Student: A lysine on one helix of this Flavobacteriales glycosyltransferase 2-like domain-containing protein meets all three light-chain loops of an antibody Fv.

The target is: MKISIVTINYNDVSGLERTIKSVQKQTSKDFEHIIIDGGSNDASKELIEKNKSRFSYNISEPDQGVYDAMNKGIKKANGDYLLF

The starting Fv is: VH: DVQLQESGPSLVKPSQTLSLTCSVTGDIFDNFELSWIRKFPGNRLEYMGYVNQNGRKYYNPSLKSRISITRDTSKNQYYLDLNSVTTEDTATYYCANLLDDYWGQGTLVTVSA VL: DIVLTQSPATLSVTPGNSVSLSCRASQSIKKYLHWYQQKSHESPRLLIKYAELRASGIPSRFRGRGRGTRFRLSINSVETEDFGMYFCQQSKGNNYTFGGGTKLEIK

Computed backbone of the complex, before any changes:
């Protein structure tokens, strides 16, 4: 596994869906997809749950901002490279 | 993209088994989930069940004793078998992937003596 | 089983006017509620997923809202191509049940 794709989301279910579908269309299998949701109150949690088999890790919980969310993703990444 | 197509007989006699095939073409994703849905003459939709690429299945409890949904991993084909049909099973049958919004065009099956 | 009750059964509207369709769930389904349109001789077409997210290619006049047990689909300035059947469908559990439908027809 070479690339860890980290997606950070907060109250943007439409952007989250576009990202999930874009990663899903990759022809390479040398990646993992990590979702860090900041405790959204739109439909983001439901979208994540229905797609969770596509992620190596996902979590929905309040965070302290973008850098906190990025650090959660870095901690869970198993790839040689990170892509945000 | 993914394309779905139902095929099978349009007429089945009561007490027989209704058997339909869903042929899937295109690049299907990991954990692809194939569902069967039917529409009755009164425009009521009924969810019948699914099978996914891991072989996991779900059947609507109202049909559980009569239904089987299977797949052929070598042919990208999915099957619906509904046993002991009656005229009340007359409907248009659809295969679909609900997560990614792919539908076949549907096939009308009439159950008649 | 989760039962979805749609109302009204039939809704007559003059094109250009706005309407709102109702779907009620027998228990909480959070935002696992989806809306479909089905015209005569066509397959169902996804309009709204997860209560509020428009599917690809769906005009902005279609809007969904709701959570828990009460959901609505709004169509602003109904156009002639909008007439047909509308179904809600839930995906909270594995039995992805549909509502009984609302027929949208020209007044």
């Amino acid at each position: 596994m070479k690339i860890s794709i980290v997606t950070i989301n907060y109250n943007d279910v439409s952007g989250l869906e576009r990202t999930i579908k874009s990663v899903q269309k990759q022809t390479s299998k040398d990646f993992e997809h990590i979702i860090i949701d900041g405790g959204s109150n739109d439909a983001s949690k439901e979208l994540i749950e229905k797609n969770k088999s596509r992620f190596s890790y996902n979590i929905s919980e309040p965070d302290q901002g973008v850098y906190d969310a990025m650090n959660k993703g870095i901690k869970k990444a198993n790839g040689d490279y990170l892509l945000f | 993209d993914v394309q779905l197509q139902e095929s099978g007989p349009s007429l089945v006699k009561p007490s027989q088994t209704l058997s339909l095939t869903c042929s899937v073409t295109g690049d299907i994703f990991d954990n692809f989930e194939l569902s069967w849905i039917r529409k009755f003459p009164g425009n009521r939709l009924e969810y019948m069940g699914y099978v996914n690429q891991n072989g996991r299945k779900y059947y609507n409890p109202s049909l559980k004793s009569r239904i089987s949904i299977t797949r052929d991993t070598s042919k990208n084909q999915y099957y619906l078998d509904l046993n002991s049909v009656t005229t009340e099973d007359t409907a248009t049958y659809y295969c679909a992937n609900l997560l990614d919004d792919y539908w076949g065009q549907g096939t009308l099956v009439t159950v008649s003596a | 089983d989760i039962v979805l009750t749609q109302s009204p059964a039939t809704l007559s509207v003059t094109p250009g006017n706005s309407v709102s369709l109702s779907c009620r769930a027998s228990q909480s389904i959070k935002k696992y509620l989806h809306w479909y349109q089905q015209k005569s001789h066509e397959s169902p077409r996804l309009l709204i997923k997860y209560a509020e997210l428009r599917a690809s290619g769906i005009p902005s006049r279609f809007r969904g809202r709701g959570r828990g047990t009460r959901f609505r689909l709004s169509i602003n300035s109904v156009e002639t191509e909008d007439f047909g059947m509308y179904f809600c469908q839930q995906s909270k559990g594995n039995n992805y049940t549909f509502g009984g439908g609302t027929k949208l027809e020209i007044k």

Tutor: That is Lys50. Binder residues carry HC or LC for heavy or light chain, target residues have no prefix, and numbering is sequential along each chain. The structures and binding changes are computed predictions, not measurements.

Student: HC Phe29 rests against Gln24, and LC Tyr32 against Glu46, Glu49 and Lys50. Would HC F29R/LC Y32H bind any differently from the start?

Tutor: Yes, far more weakly in the prediction, with no reliable pose. Lost aromatic packing may be responsible, though neither substitution is isolated. The start remains the baseline.

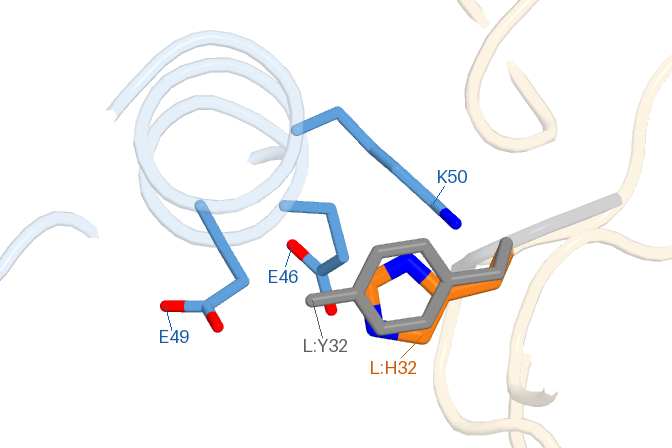
LC Y32H overlaid on the baseline pose near Glu46, Glu49 and Lys50, with the old side chain gray, the new orange and target residues blue. Only one of the repeated predictions is pictured each time, with dashes for its possible hydrogen bonds; the description keeps to bonds found in a majority of the models.

Student: LC Lys31 touches Asp42, Ala43 and Glu46, with a backbone hydrogen bond to Glu46. LC Glu52, near Asp42, hydrogen-bonds to Ala43's backbone. In which direction does LC K31S/E52G push binding?

Tutor: Downward, the model predicts. The pose is uncertain, but smaller side chains plausibly leave this target loop less covered.

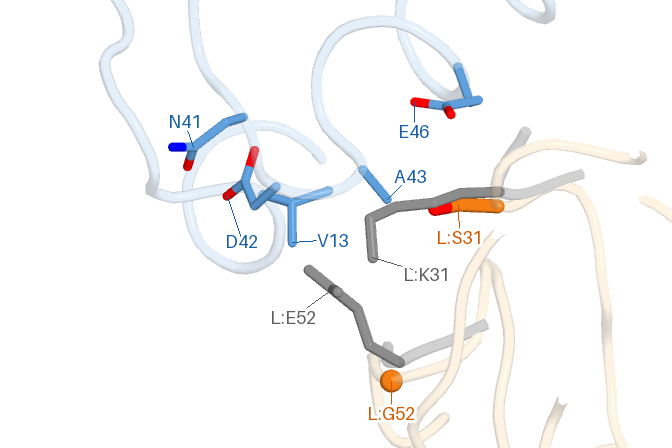
LC K31S/E52G beside Asp42, Ala43 and Glu46.

Student: LC Ser91, in CDR-L3, makes a backbone hydrogen bond to Lys50. Does LC S91D compromise binding?

Tutor: No, it's a predicted improvement and becomes the baseline. Aspartate keeps that bond and adds packing and a salt bridge with Lys50, which also gains a backbone hydrogen bond from LC Gly93. Pairing the lysine's positive charge probably explains the gain.

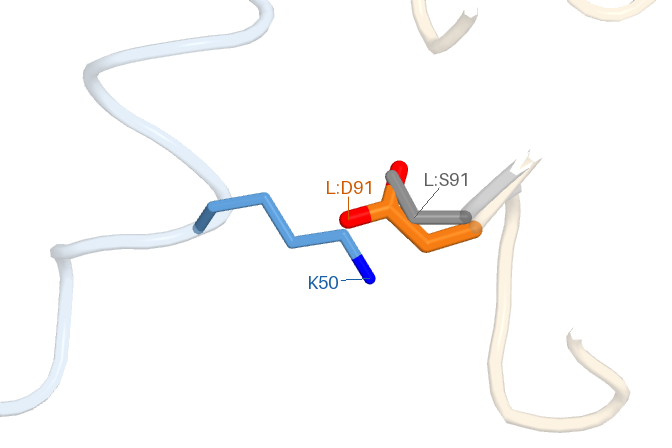
LC S91D beside Lys50.

Student: In CDR-L2, LC Tyr50 lies against Glu46, Leu47 and Lys50, and LC Leu53 against Val13, Ser14 and Glu17. Would LC Y50G/L53V bind differently?

Tutor: Yes, modelled binding is far weaker, and no dependable pose emerges. Shrinking both side chains likely strips packing from two helices.

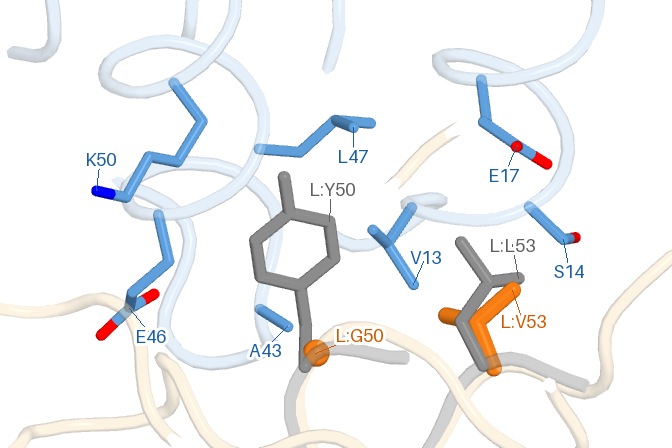
LC Y50G/L53V overlaid on the baseline pose near Val13, Glu17, Leu47 and Lys50.

Student: Which way does LC Y50N/G93I push binding? It replaces that tyrosine and the glycine bonded to Lys50.

Tutor: Sharply downward, by prediction, with the placement unresolved. Asparagine may cover Leu47 poorly, or isoleucine may distort the loop beside Lys50.

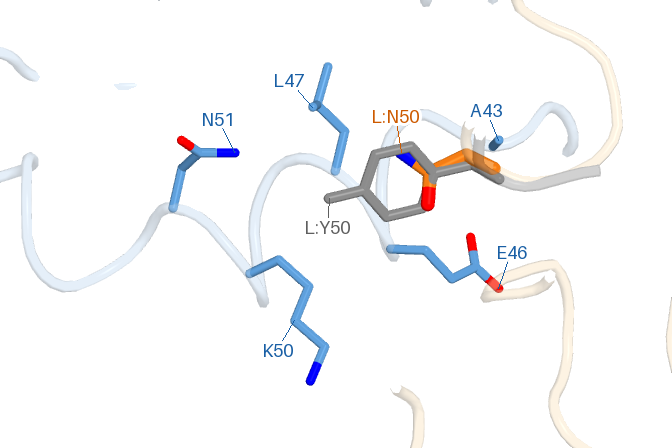
LC Y50N overlaid on the baseline pose near Glu46, Leu47 and Lys50.

Student: LC Glu52 holds Ala43's backbone, while LC Tyr96 only grazes Lys50. Does LC E52F/Y96V compromise binding?

Tutor: Yes, it is expected to. Phenylalanine meets Val13 and Asp42 but loses the hydrogen bond, and valine makes no lasting contact. Neighbouring packing on Glu17 and Glu49 also goes, so the cost may be spread around.

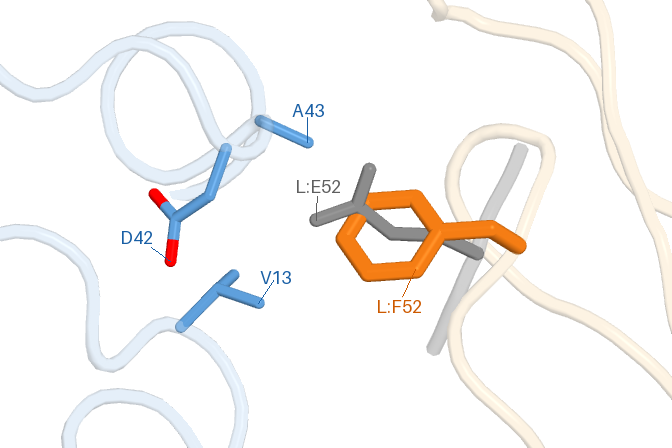
LC E52F beside Val13, Asp42 and Ala43.

Student: LC Lys30, in CDR-L1, just brushes Glu46. Would LC K30R change binding?

Tutor: No, predicted binding is essentially the same, so the baseline stays. Arginine forms salt bridges with Glu46 and Glu49, but exposed ion pairs may barely repay the cost of shedding water.

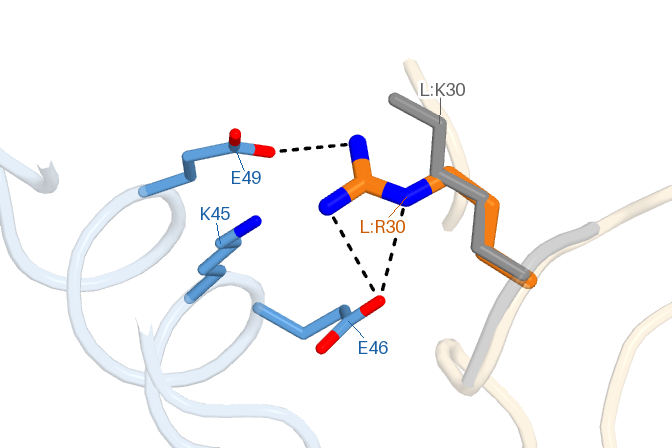
LC K30R beside Lys45, Glu46 and Glu49.

Student: LC Lys31 covers Asp42, Ala43 and Glu46, and LC Tyr50 covers Glu46, Leu47 and Lys50. Where does LC K31F/Y50I push binding?

Tutor: Nowhere; it stays put in the model, and the candidate is set aside. Phenylalanine touches the same three residues, and isoleucine sits on Ala43 and Leu47. A sizeable nonpolar group can apparently replace the tyrosine, although the phenylalanine might be compensating.

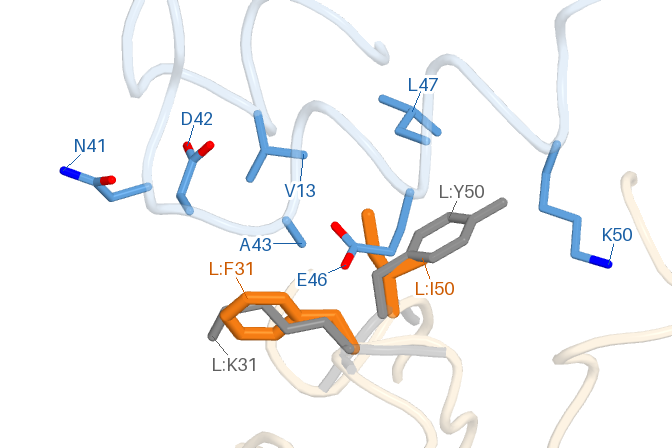
LC K31F/Y50I beside Asp42, Ala43, Glu46 and Leu47.

Student: HC Tyr58, in CDR-H2, has no stable target contact. Does HC Y58F compromise binding?

Tutor: No, it is predicted to match the baseline, which stands. Phenylalanine stays clear of the target too, so the hydroxyl seems dispensable. LC Gly93's bond to Lys50 disappears without evident cost.

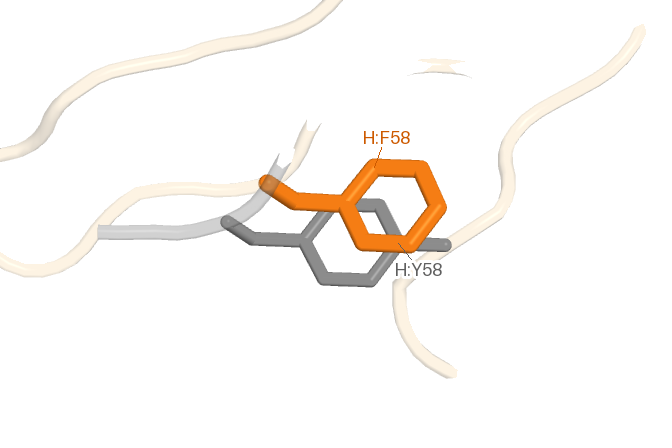
HC Y58F, with no target residue close enough to draw.

Student: LC Tyr32 lies along Glu46, Glu49 and Lys50, and LC Asp91 pairs with Lys50. Would LC Y32F/D91E bind differently?

Tutor: Yes, more weakly, as computed. Glutamate keeps the salt bridge, but Lys50 loses the ring's packing and its backbone bonds from LC positions 91 and 93. That suggests fit matters here as well as charge.

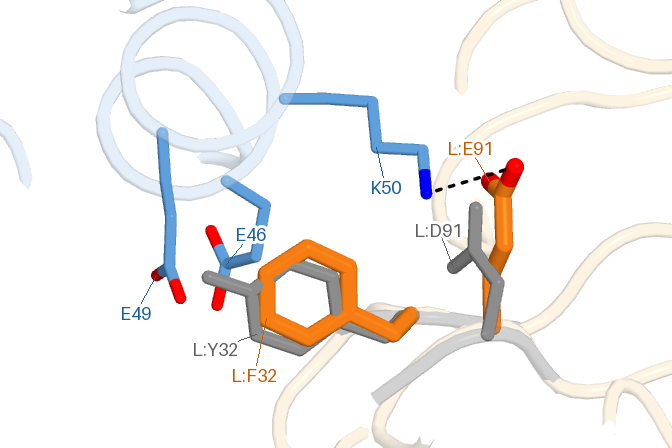
LC Y32F/D91E beside Glu46, Glu49 and Lys50.

Student: HC Asn31, in CDR-H1, hardly reaches Ser53, and HC Leu99, in CDR-H3, skims Lys50, Asn51 and Arg54. In which direction does HC N31D/L99R push binding?

Tutor: Upward in the prediction, giving a new baseline. Aspartate hydrogen-bonds to Ser53 and pairs with Arg54, while arginine bonds to Lys50's backbone. Together these seem to outweigh placing a positive charge near Arg54 and losing contacts elsewhere, including Gln24 and Lys21.

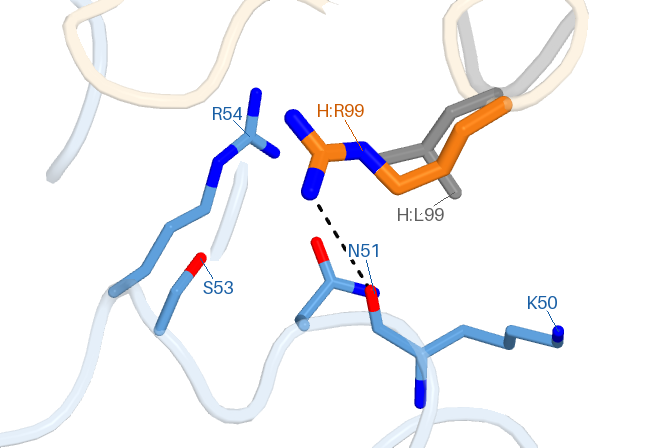
HC L99R beside Lys50, Asn51, Ser53 and Arg54.

Student: So HC Arg99 reaches Lys50's backbone but sits near a like charge. Does HC R99N compromise binding?

Tutor: Yes, modelled binding suffers. Asparagine makes no consistent target contact, so arginine's reach is probably worth more than relief from repulsion.

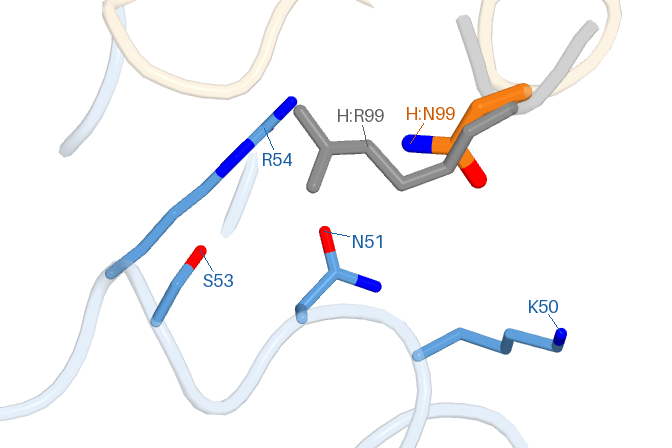
HC R99N beside Lys50 and Arg54.

Student: LC Tyr32 still spans Glu46, Glu49 and Lys50. Would LC Y32I alone make a difference?

Tutor: Yes, predicted binding is weaker. Isoleucine retains Glu46 and Lys50 but misses Glu49, and HC Arg99 loses its backbone bond. Tyrosine may help seat this helix against both chains.

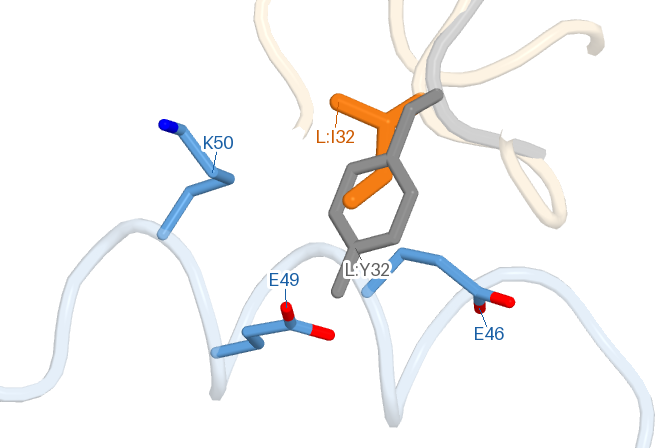
LC Y32I beside Glu46, Glu49 and Lys50.

Student: LC Tyr50 rests on Glu46, Leu47 and Lys50, and LC Asp91 grips Lys50. Which way does LC Y50S/D91E move binding?

Tutor: Steeply downward in the model, leaving no trustworthy pose. This fits a need for bulk at LC position 50, though the longer acid may contribute.

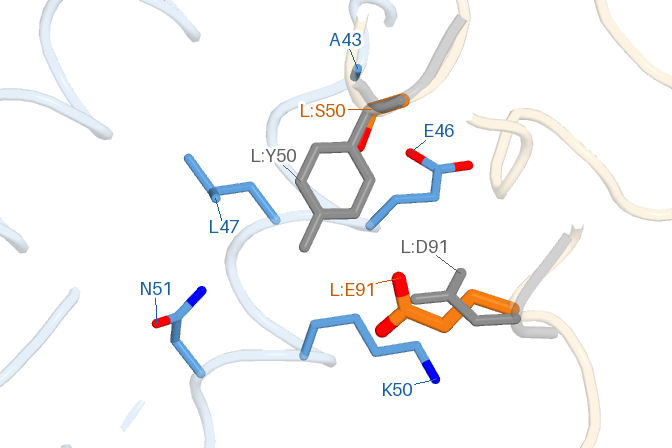
LC Y50S/D91E overlaid on the baseline pose near Glu46, Leu47 and Lys50.

Student: LC Lys30 still only grazes Glu46, while LC Lys31 contacts Asp42, Ala43 and Glu46. Does LC K30R/K31L compromise binding?

Tutor: No, it's a computed improvement, and both substitutions are kept. Arginine bridges to Glu46 and Glu49, leucine nestles against Ala43 and Glu46, and LC Tyr50 now reaches Ala43. LC K30R alone is neutral on an earlier baseline, which points to the leucine or the combination.

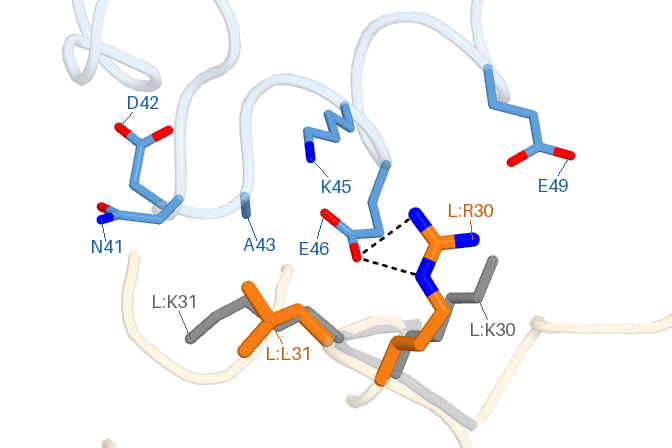
LC K30R/K31L beside Ala43, Glu46 and Glu49.

Student: Which candidate is best overall?

Tutor: That one, carrying HC N31D/L99R and LC K30R/K31L/S91D. It is predicted to bind far better than the start, with a confidently modelled interface.

Its sequence is: VH: DVQLQESGPSLVKPSQTLSLTCSVTGDIFDDFELSWIRKFPGNRLEYMGYVNQNGRKYYNPSLKSRISITRDTSKNQYYLDLNSVTTEDTATYYCANLRDDYWGQGTLVTVSA VL: DIVLTQSPATLSVTPGNSVSLSCRASQSIRLYLHWYQQKSHESPRLLIKYAELRASGIPSRFRGRGRGTRFRLSINSVETEDFGMYFCQQDKGNNYTFGGGTKLEIK

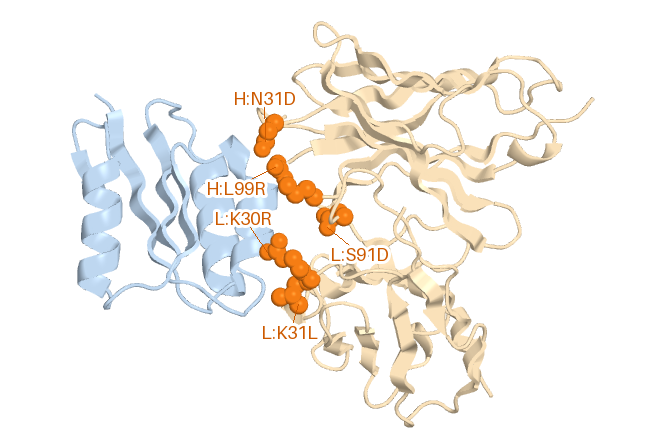
The final complex, with the target pale blue, the binder pale orange and side chains differing from the start as orange spheres.

Student: What does this target want from a binder?

Tutor: The predictions favor surrounding Lys50 with a short acid at LC 91, tyrosine at LC 32 and a long hydrogen-bond donor, arginine, at HC 99. They favor hydrophobic bulk at LC 50, over Leu47. With evidence from paired substitutions, they also favor aspartate at HC 31 facing Arg54, leucine at LC 31 on Ala43, and arginine at LC 30 facing Glu46 and Glu49.

They argue against shortening HC Arg99 or swapping LC Tyr32 for isoleucine. Less directly, they discourage small residues at LC 50, glutamate at LC 91 and replacing LC Glu52. Extra salt bridges alone need not raise predicted affinity; charge seems to help most where the side chain also fits.